# Side-chain replacements in a minibinder against a fungal feruloyl esterase

The target is a feruloyl esterase from Sordariomycetes, a type of enzyme that releases ferulic acid from plant cell wall polysaccharides. The site addressed here consists mostly of loops, with a short strand and some helical residues alongside. All structures and binding outcomes below came from computer models, and none was measured.

The target sequence, which may be one domain of the protein: MQLLQAIALLAAATTAAAASCPCTAKTPPFTPGELSADQFTPTTNRRYRVHLPKSYQQSTKTPVIFSYHGAGGTIEKQVKLDGFTDLFRNDRYIVVYLQAATPNGTDKAQWQVAPEARDIDDLGFTSDVLQILGDKVCLDKRRVYAAGKSQGGGFVGQKLACDKGLSKKFAAFAPVSGAYYILDQTKKTCEPTADVPIPCDTERTDTPILAFHGGADPTIPYRGIYRSGTRSCLPDIRHWVREWAFRDGLKGTQDNSTIQGSQNGVKSAWKDERVTLFYDGDNIPHDWPSLVENSDNAGGPTAAFNASDIILPWFERWSLP

The starting minibinder, 63 residues long: SERDERIKDILWVLRVELVDAKNEIQAALFEAGASLETKRKVYRALEAIIEEIIREADRRLRK

Structure prediction before any mutation:
Amino acid sequence: MQLLQAIALLAAATTAAAASCPCTAKTPPFTPGELSADQFTPTTNRRYRVHLPKSYQQSTKTPVIFSYHGAGGTIEKQVKLDGFTDLFRNDRYIVVYLQAATPNGTDKAQWQVAPEARDIDDLGFTSDVLQILGDKVCLDKRRVYAAGKSQGGGFVGQKLACDKGLSKKFAAFAPVSGAYYILDQTKKTCEPTADVPIPCDTERTDTPILAFHGGADPTIPYRGIYRSGTRSCLPDIRHWVREWAFRDGLKGTQDNSTIQGSQNGVKSAWKDERVTLFYDGDNIPHDWPSLVENSDNAGGPTAAFNASDIILPWFERWSLP
Amino acid sequence: SERDERIKDILWVLRVELVDAKNEIQAALFEAGASLETKRKVYRALEAIIEEIIREADRRLRK
């Protein structure tokens, strides 16, 4: 074998290895501290945007949060709502914002968890973005997280966390005011919503879940509801969270504490907060909980806490083996 | 009755649409930098309408 052929074989082998580890690249693919321009998946043309933390270094394995907006929302609205890209809150996580598709015959962006979007492959979209980021940025693949609002929270908690394959690639999940649709239900199979079977294909027994929900949520009722028009069930939120505690083998470990300054808000935690539910309060509706005004709560009551300031430290506690 | 069930369905659809509109209006007023007074007045007005629709739907079901 000639020296040039040996060099070509070595170059091909090192190129294959380098393609799976971009941490040796000299410059980051995006400007740290700035939300990237629109990015698109190659074959499916799905939109996402990337924020590298201000202190990001291409040579340093960095954790990532996938953030999913609510139904009818946008990447740009979610960036402002969750505040995960604000430097005073985050100088350690990459944040990726994904845009939901608009199902045929509708005018509203929706995620795969919803009845109207059930045929849209958002699990595949998530997998594609994770792969693309793994090729472009220096990811800590043990510290990949997901958060979302409303239907985006439902996608995070009921689809992504329950997917057999993808759930193993995420360390923890934080749905906020989540819409955990269970499809193909009747009134009899959905009610009582505190007892409805919740399908989940996860093989994990250690899944960290952090959920938030307002007692006055008129969009996604805390006690659940059957939706006859779409033959879908929204379970009781406590039931949904308790089923996660059961899957994690944490039955009987629940500890409740009062949320200071709330109207009857309760934090329910199982074990060392591996599964946690914030009941935001009797007066809190369909909001991303915040002590200050945001786009969700404008003109209405504020929460007794900032959900984003709970989520980020909570994510840091969890990593894949 | 069938008539009462149709009216209930209409009020339920209206409730869902009004709640969605309220969420969108709250976000829009926030993004536009509306005064706190305007945001509070609009919030209270939308809440009152939604509560009245819910009460009417509940009243017809009980009758």
């Amino acid at each position: 074998m000639q020296l040039l052929q040996a060099i070509a074989l070595l170059a091909a082998a090192t190129t294959a290895a380098a393609a799976s580890c971009p941490c040796t690249a000299k410059t980051p693919p995006f400007t740290p501290g700035e939300l990237s321009a629109d990015q698109f998946t190659p074959t499916t043309n799905r939109r996402y945007r990337v924020h590298l933390p201000k202190s990001y270094q291409q040579s340093t394995k960095t954790p990532v949060i996938f953030s999913y907006h609510g139904a009818g929302g946008t990447i740009e609205k979610q960036v402002k709502l969750d505040g995960f890209t604000d430097l005073f809150r985050n100088d350690r996580y990459i944040v990726v914002y994904l845009q939901a598709a608009t199902p045929n015959g509708t005018d509203k962006a929706q995620w795969q968890v919803a009845p109207e979007a059930r045929d849209i492959d958002d699990l595949g979209f998530t997998s594609d973005v994770l792969q693309i980021l793994g090729d472009k940025v220096c990811l800590d693949k043990r510290r990949v997280y997901a958060a979302g609002k409303s239907q985006g929270g439902g996608f995070v908690g009921q689809k992504l966390a329950c997917d057999k394959g993808l759930s193993k690639k995420f360390a923890a999940f934080a749905p906020v005011s989540g819409a955990y649709y269970i499809l193909d239900q009747t009134k009899k199979t959905c009610e009582p919503t505190a007892d409805v079977p919740i399908p989940c294909d996860t093989e994990r027994t250690d899944t960290p879940i952090l959920a938030f929900h307002g007692g006055a949520d008129p969009t996604i009722p805390y006690r659940g509801i059957y939706r006859s028009g779409t033959r879908s069930c929204l379970p009781d939120i406590r039931h949904w969270v308790r089923e996660w505690a059961f899957r994690d083998g944490l039955k009987g470990t629940q500890d409740n504490s009062t949320i200071q300054g709330s109207q009857n808000g309760v934090k329910s935690a199982w074990k060392d907060e591996r599964v946690t539910l914030f009941y935001d309060g009797d007066n809190i509706p369909h909001d991303w909980p915040s002590l200050v005004e945001n786009s969700d709560n404008a003109g209405g009551p504020t929460a007794a806490f900032n959900a984003s300031d709970i989520i980020l430290p909570w994510f840091e506690r969890w990593s894949l083996p | 009755s069938e008539r009462d069930e149709r009216i209930k369905d209409i009020l339920w659809v209206l409730r869902v649409e009004l709640v969605d509109a309220k969420n969108e209006i709250q976000a829009a007023l926030f993004e536009a930098g509306a005064s706190l007074e305007t945001k509070r007045k609009v919030y209270r007005a939308l809440e009152a309408i939604i509560e009245e629709i819910i009460r009417e739907a509940d009243r017809r079901l009980r009758k």

At the start, binder helix 1 ran from the target's I225, past P218 and T219, to a loop spanning E293 to P301. Helix 2 also rested on that loop. Each variant was built from and compared with the reference, meaning the best design up to that point.

## The target loop from E293 to P301

The first variant, Q26→V/L36→A/K39→E, was predicted to diminish binding sharply. The binder's Q26 had hydrogen-bonded to the backbone of target D296 and A298, which a valine side chain cannot do. Binder K39 had formed a salt bridge with target E293, a residue that L36 only grazed. The model could not place the variant reliably. Lost hydrogen bonds and a glutamate facing another glutamate are both plausible causes.

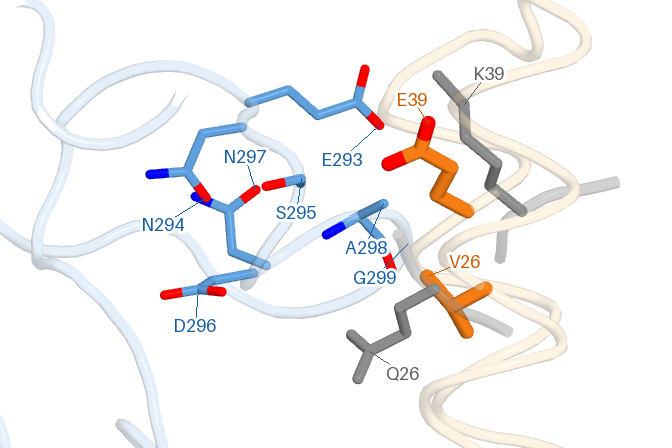
Binder replacements K39→E and Q26→V, overlaid on the reference pose beside target E293 to G299, with old side chains gray, new ones orange and target residues blue. Dashes in these pictures mark polar contacts in a single prediction; the text goes by what most predictions agree on, which may be fewer bonds.

With R15→M/A27→R/F30→L, the binder was far less likely to bind, by the model, and no dependable pose emerged. Methionine could not reproduce the hydrogen bond from binder R15 to the backbone of target P218. Arginine added bulk and charge where A27 had just brushed target S295, and leucine shrank the side chain that had lain against target E293, N294, S295 and A298. The effects of these replacements could not be separated.

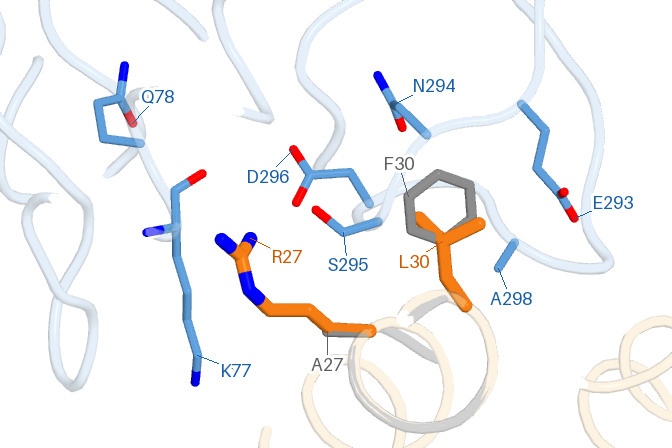
F30→L and A27→R on the reference pose, with target K77, Q78, E293 to D296 and A298.

F30→Q/L36→K was expected to reduce affinity. The binder settled in a different position, where Q30 only skimmed target T258, I259 and Q260. Binder K36 lay against target G261 and A304 and hydrogen-bonded to T302. Making both hydrophobic residues polar may have loosened the hold on the original loop, and the new contacts apparently did not compensate.

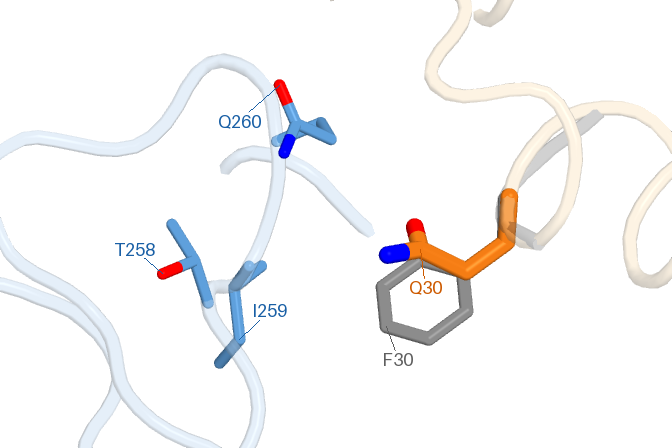
F30→Q near target T258, I259 and Q260, with the reference binder superposed on the variant's pose.

The model judged L36→F/K39→F very harmful and found no convincing complex. Both binder positions had bordered target E293. A phenylalanine at 39 offers plenty of nonpolar surface but no charge to pair with that glutamate, and a second ring at 36 may have crowded the area.

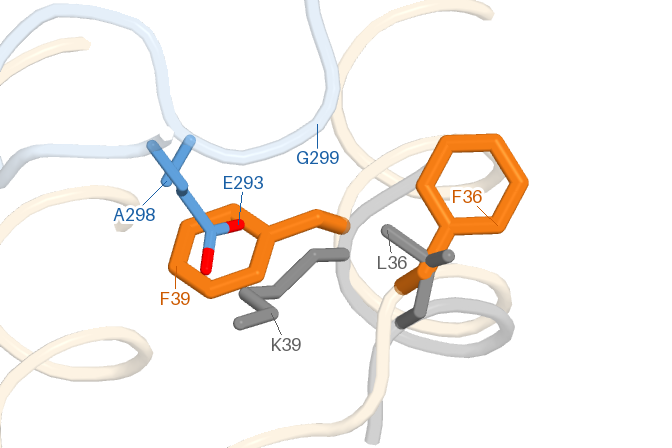
K39→F and L36→F on the reference pose, facing target E293, A298 and G299.

A large drop in affinity was predicted for F30→W/K39→Q, which also lacked a reliable pose. Tryptophan may have been too large for the loop surface that binder F30 had covered. Glutamine can hydrogen-bond but cannot supply the salt bridge to target E293. Every variant that removed K39 had now fared badly, suggesting that its charge mattered, although it was never replaced alone.

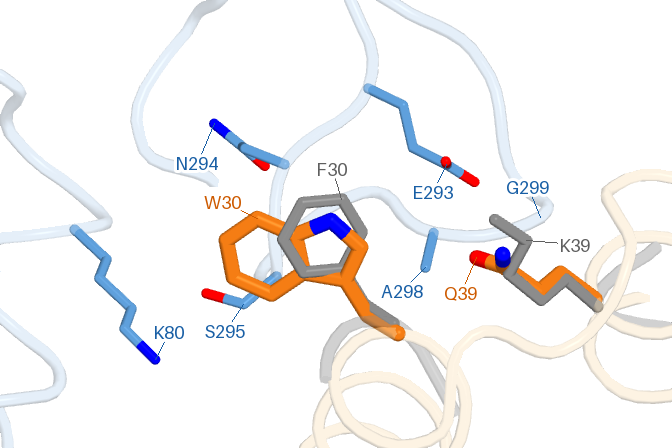
F30→W and K39→Q on the reference pose, with target K80, E293 to S295, A298 and G299.

R15→Y/E31→D/Y43→G was expected to reduce affinity greatly, and its placement was uncertain. The binder's Y43 had rested on target G299, G300 and P301, where glycines leave the backbone open to a flat ring. Glycine at 43 removed that ring and probably destabilized helix 2. The variant also gave up the arginine that bonded to target P218 and shortened the acid that paired with target K80.

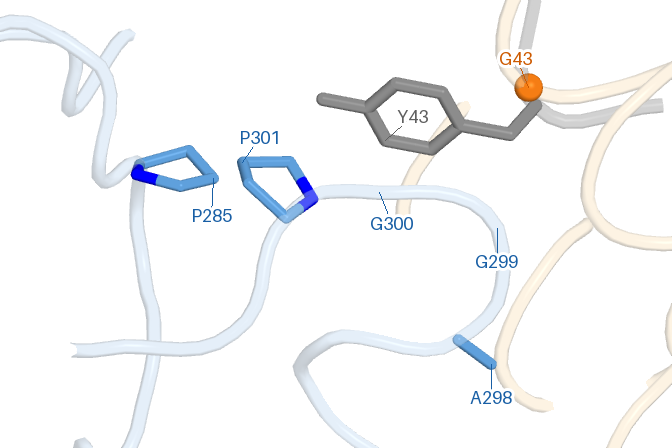
Y43→G beside target P285 and A298 to P301.

## The target's K108 and the loop around S295

D20→E/I54→V was predicted to boost binding. The binder's E20 formed a salt bridge with target K108, as D20 had, and neither residue at 54 made steady contact with the target. The contacts therefore did not explain the gain. Glutamate's longer reach or its greater preference for helices may have helped. This variant became the reference, carrying both replacements forward.

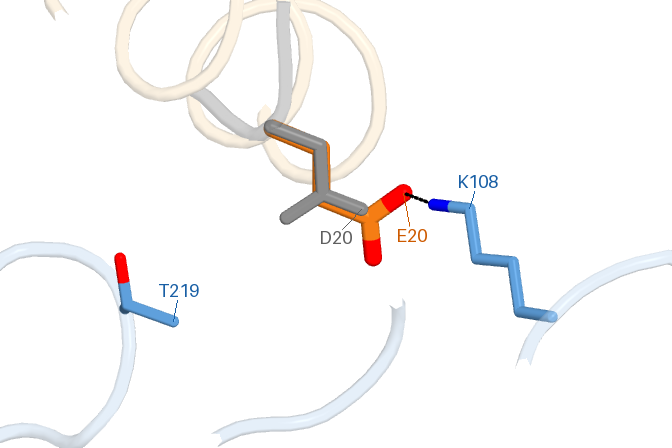
D20→E with target K108 and T219.

Q26→N/F30→L/L61→A was expected to enhance affinity substantially. The binder's shorter N26 hydrogen-bonded to the backbone of target S295 instead of D296 and A298, and it nestled against S295 and A298. L30 covered the same loop residues as F30, while position 61 had no lasting target contact before or after.

The pose also shifted. Binder V19 left target P218 and T219, and binder N23 lost its hydrogen bond to T219, but binder E5 gained packing and a salt bridge with target K187, despite coming near the like-charged E191. Smaller side chains at the loop may have let the binder reseat, though no single replacement can be credited. Leucine's presence here suggests that the earlier L30 variant had suffered from its other replacements or its different background. All three replacements were kept in the new reference.

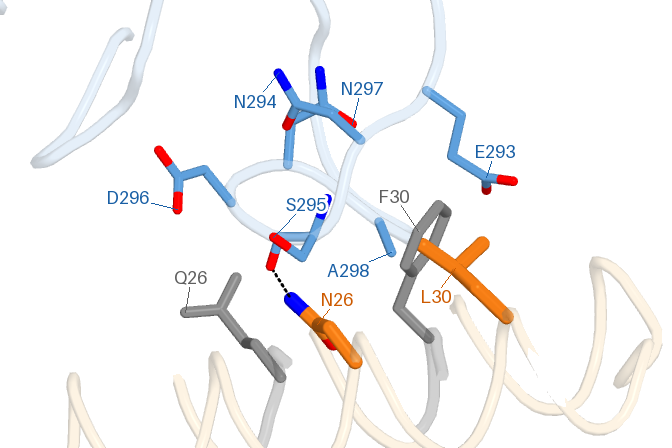
F30→L and Q26→N against target E293 to A298.

## The strand around R227 and the loop around P218

By the model, D9→E/W12→Y/E31→D made the binder less likely to bind. Binder E9 kept the salt bridge to target R227 and the hydrogen bond to the S228 backbone, but lost the one D9 had made to G229. Y12, like W12, bonded to the backbone of target T219 and lay on I225 and R227, and it added packing on T219. D31 gained a salt bridge with target K80, which E31 had no longer reached. However, binder E5 stopped packing against target K187 and Y226. A poorer fit at the start of helix 1 may have outweighed the new ion pair.

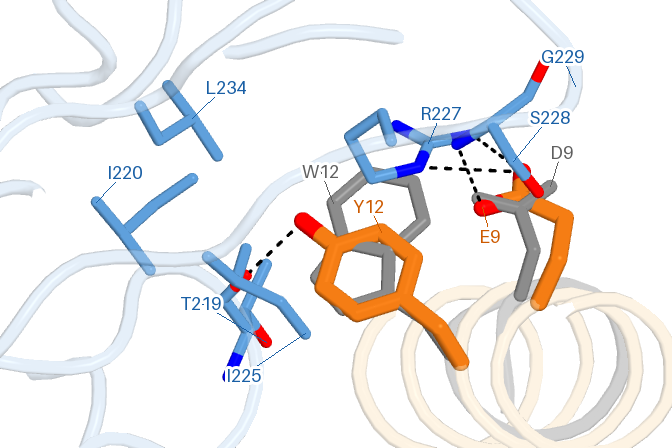
W12→Y and D9→E among target T219, I220, I225, R227 to G229 and L234.

N23→R/A27→T/V54→W was predicted to be harmless, leaving binding about the same. Binder W54 spread over target A216, D217 and P218, whereas valine had only grazed P218. T27, like alanine, hardly met target S295. R23 brought a positive charge near target K149, and binder L30 lost its packing on N294 and S295. Gains and losses may have cancelled, and the reference stayed unchanged.

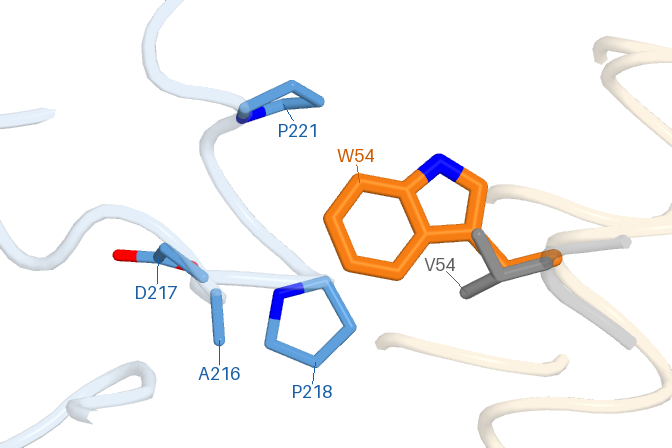
V54→W beside target A216, D217, P218 and P221.

## Helix 1, from the target's K187 to its E293 loop

E5→P/E24→D/A27→I was predicted to be severely harmful, with no trustworthy pose. Binder E5 had paired with target K187, packed against Y226 and used its own backbone to hydrogen-bond to S228. Proline removed the charge and could have distorted that backbone. The shorter D24 may have struggled to reach target K77, the salt-bridge partner of E24, and isoleucine added branched bulk beside target S295.

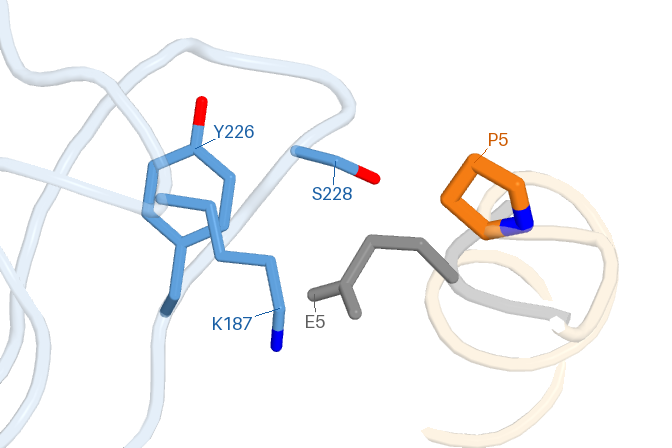
E5→P on the reference pose, next to target K187, Y226 and S228.

Predicted binding diminished greatly with E5→F/N23→Y/I50→L. The binder moved to another surface, where F5 had no steady target contact. Binder Y23 bonded to the backbone of target R89 and lay against R89, D309, L312 and P313, while N23 had only brushed S295 and D296. Binder position 50 traded target P218 for F88. Losing the E5 salt bridge may have released the original pose while tyrosine favored another.

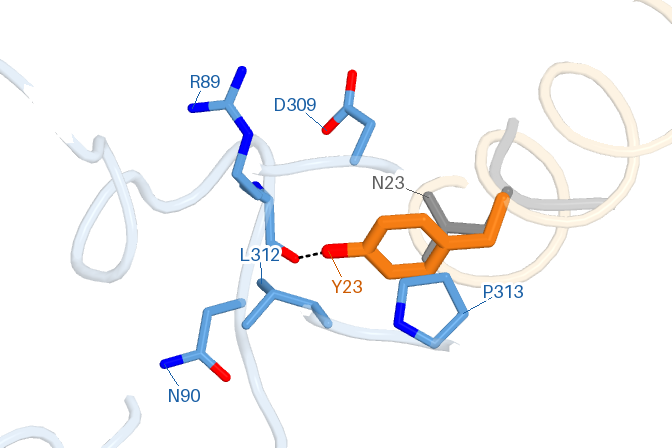
N23→Y among target R89, N90, D309, L312 and P313, with the reference binder superposed on the variant's pose.

N26→K/R40→E left the binder much less likely to bind, according to the model, which could not settle on a placement. The long, charged lysine was probably a poor substitute for the compact amide that had bonded to the backbone of target S295. Binder R40 had lain against target G299, and glutamate both shortened it and reversed its charge near a loop that already carried acidic residues.

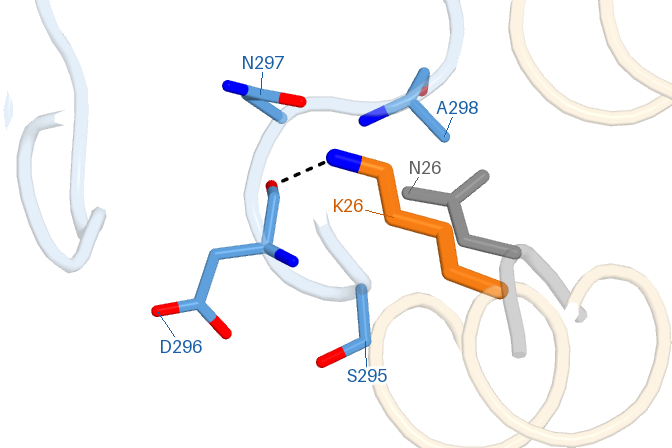
N26→K beside target S295 to A298.

For E5→L/V54→T, the expected reduction in affinity was large, and no reliable complex formed in the model. Leucine suits a helix but cannot pair with target K187. Binder position 54 had only light contact with target P218 and had accommodated isoleucine, valine and tryptophan, although none of these is polar like threonine. Loss of E5 was the likelier cause, consistent with the proline and phenylalanine variants.

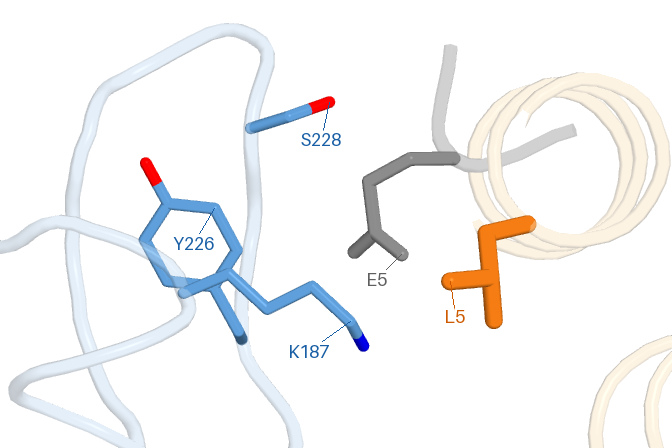
E5→L near target K187, Y226 and S228.

V13→Q/K22→Y/L30→K was predicted to diminish binding steeply and gave no credible pose. Binder V13 and K22 had only skimmed target R227 and D296, respectively, whereas L30 had fitted against E293, N294, S295 and A298. Lysine might seem a good partner for E293, but this position appeared to prefer a nonpolar side chain, as the glutamine variant had also suggested.

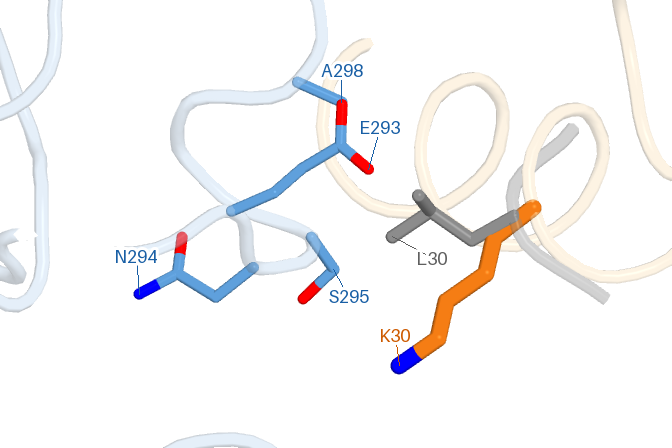
L30→K on the reference pose, facing target E293 to S295 and A298.

## The resulting interface

The best design carried D20→E/Q26→N/F30→L/I54→V/L61→A. It was expected to bind much more strongly than the starting design, and its interface was modelled with confidence.

Its sequence: SERDERIKDILWVLRVELVEAKNEINAALLEAGASLETKRKVYRALEAIIEEIVREADRRARK

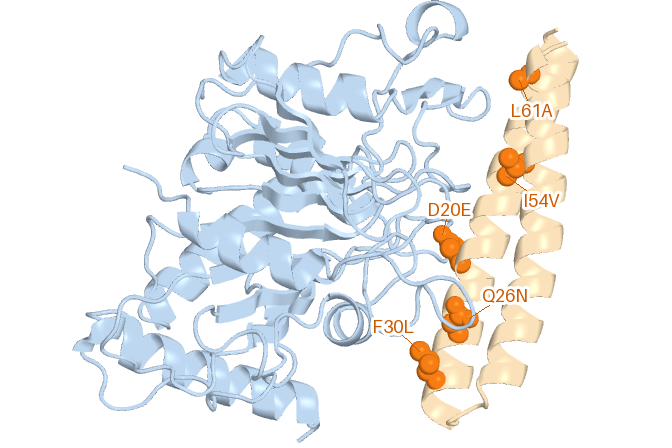
The whole final complex, with the target pale blue, the binder pale orange and side chains that differ from the start as orange spheres.

The predictions favor a binder whose first helix presents acids to the target's basic residues: E5 to K187, D9 to R227, E17 and E20 to K108, and E24 to K77. Binder K8 and K39 supply the opposite charge to target E191 and E293. In between, the modelled interface uses a large aromatic residue, W12, on target I225 and R227, and R15 to hydrogen-bond to the P218 backbone. Binder V16, V19 and I50 add nonpolar packing on target T219, H286 and P218, respectively.

At the target's E293 to P301 loop, the predictions favor a short amide at binder position 26, a medium-sized hydrophobic residue at 30, arginine at 40 and an aromatic ring at 43. They argue against removing the charge at 5 or 39, placing a polar residue or tryptophan at 30, putting valine or lysine at 26, or stripping the ring from 43. Extra contacts alone did not ensure better predicted binding. Because replacements always came in groups, each of these preferences remains an inference.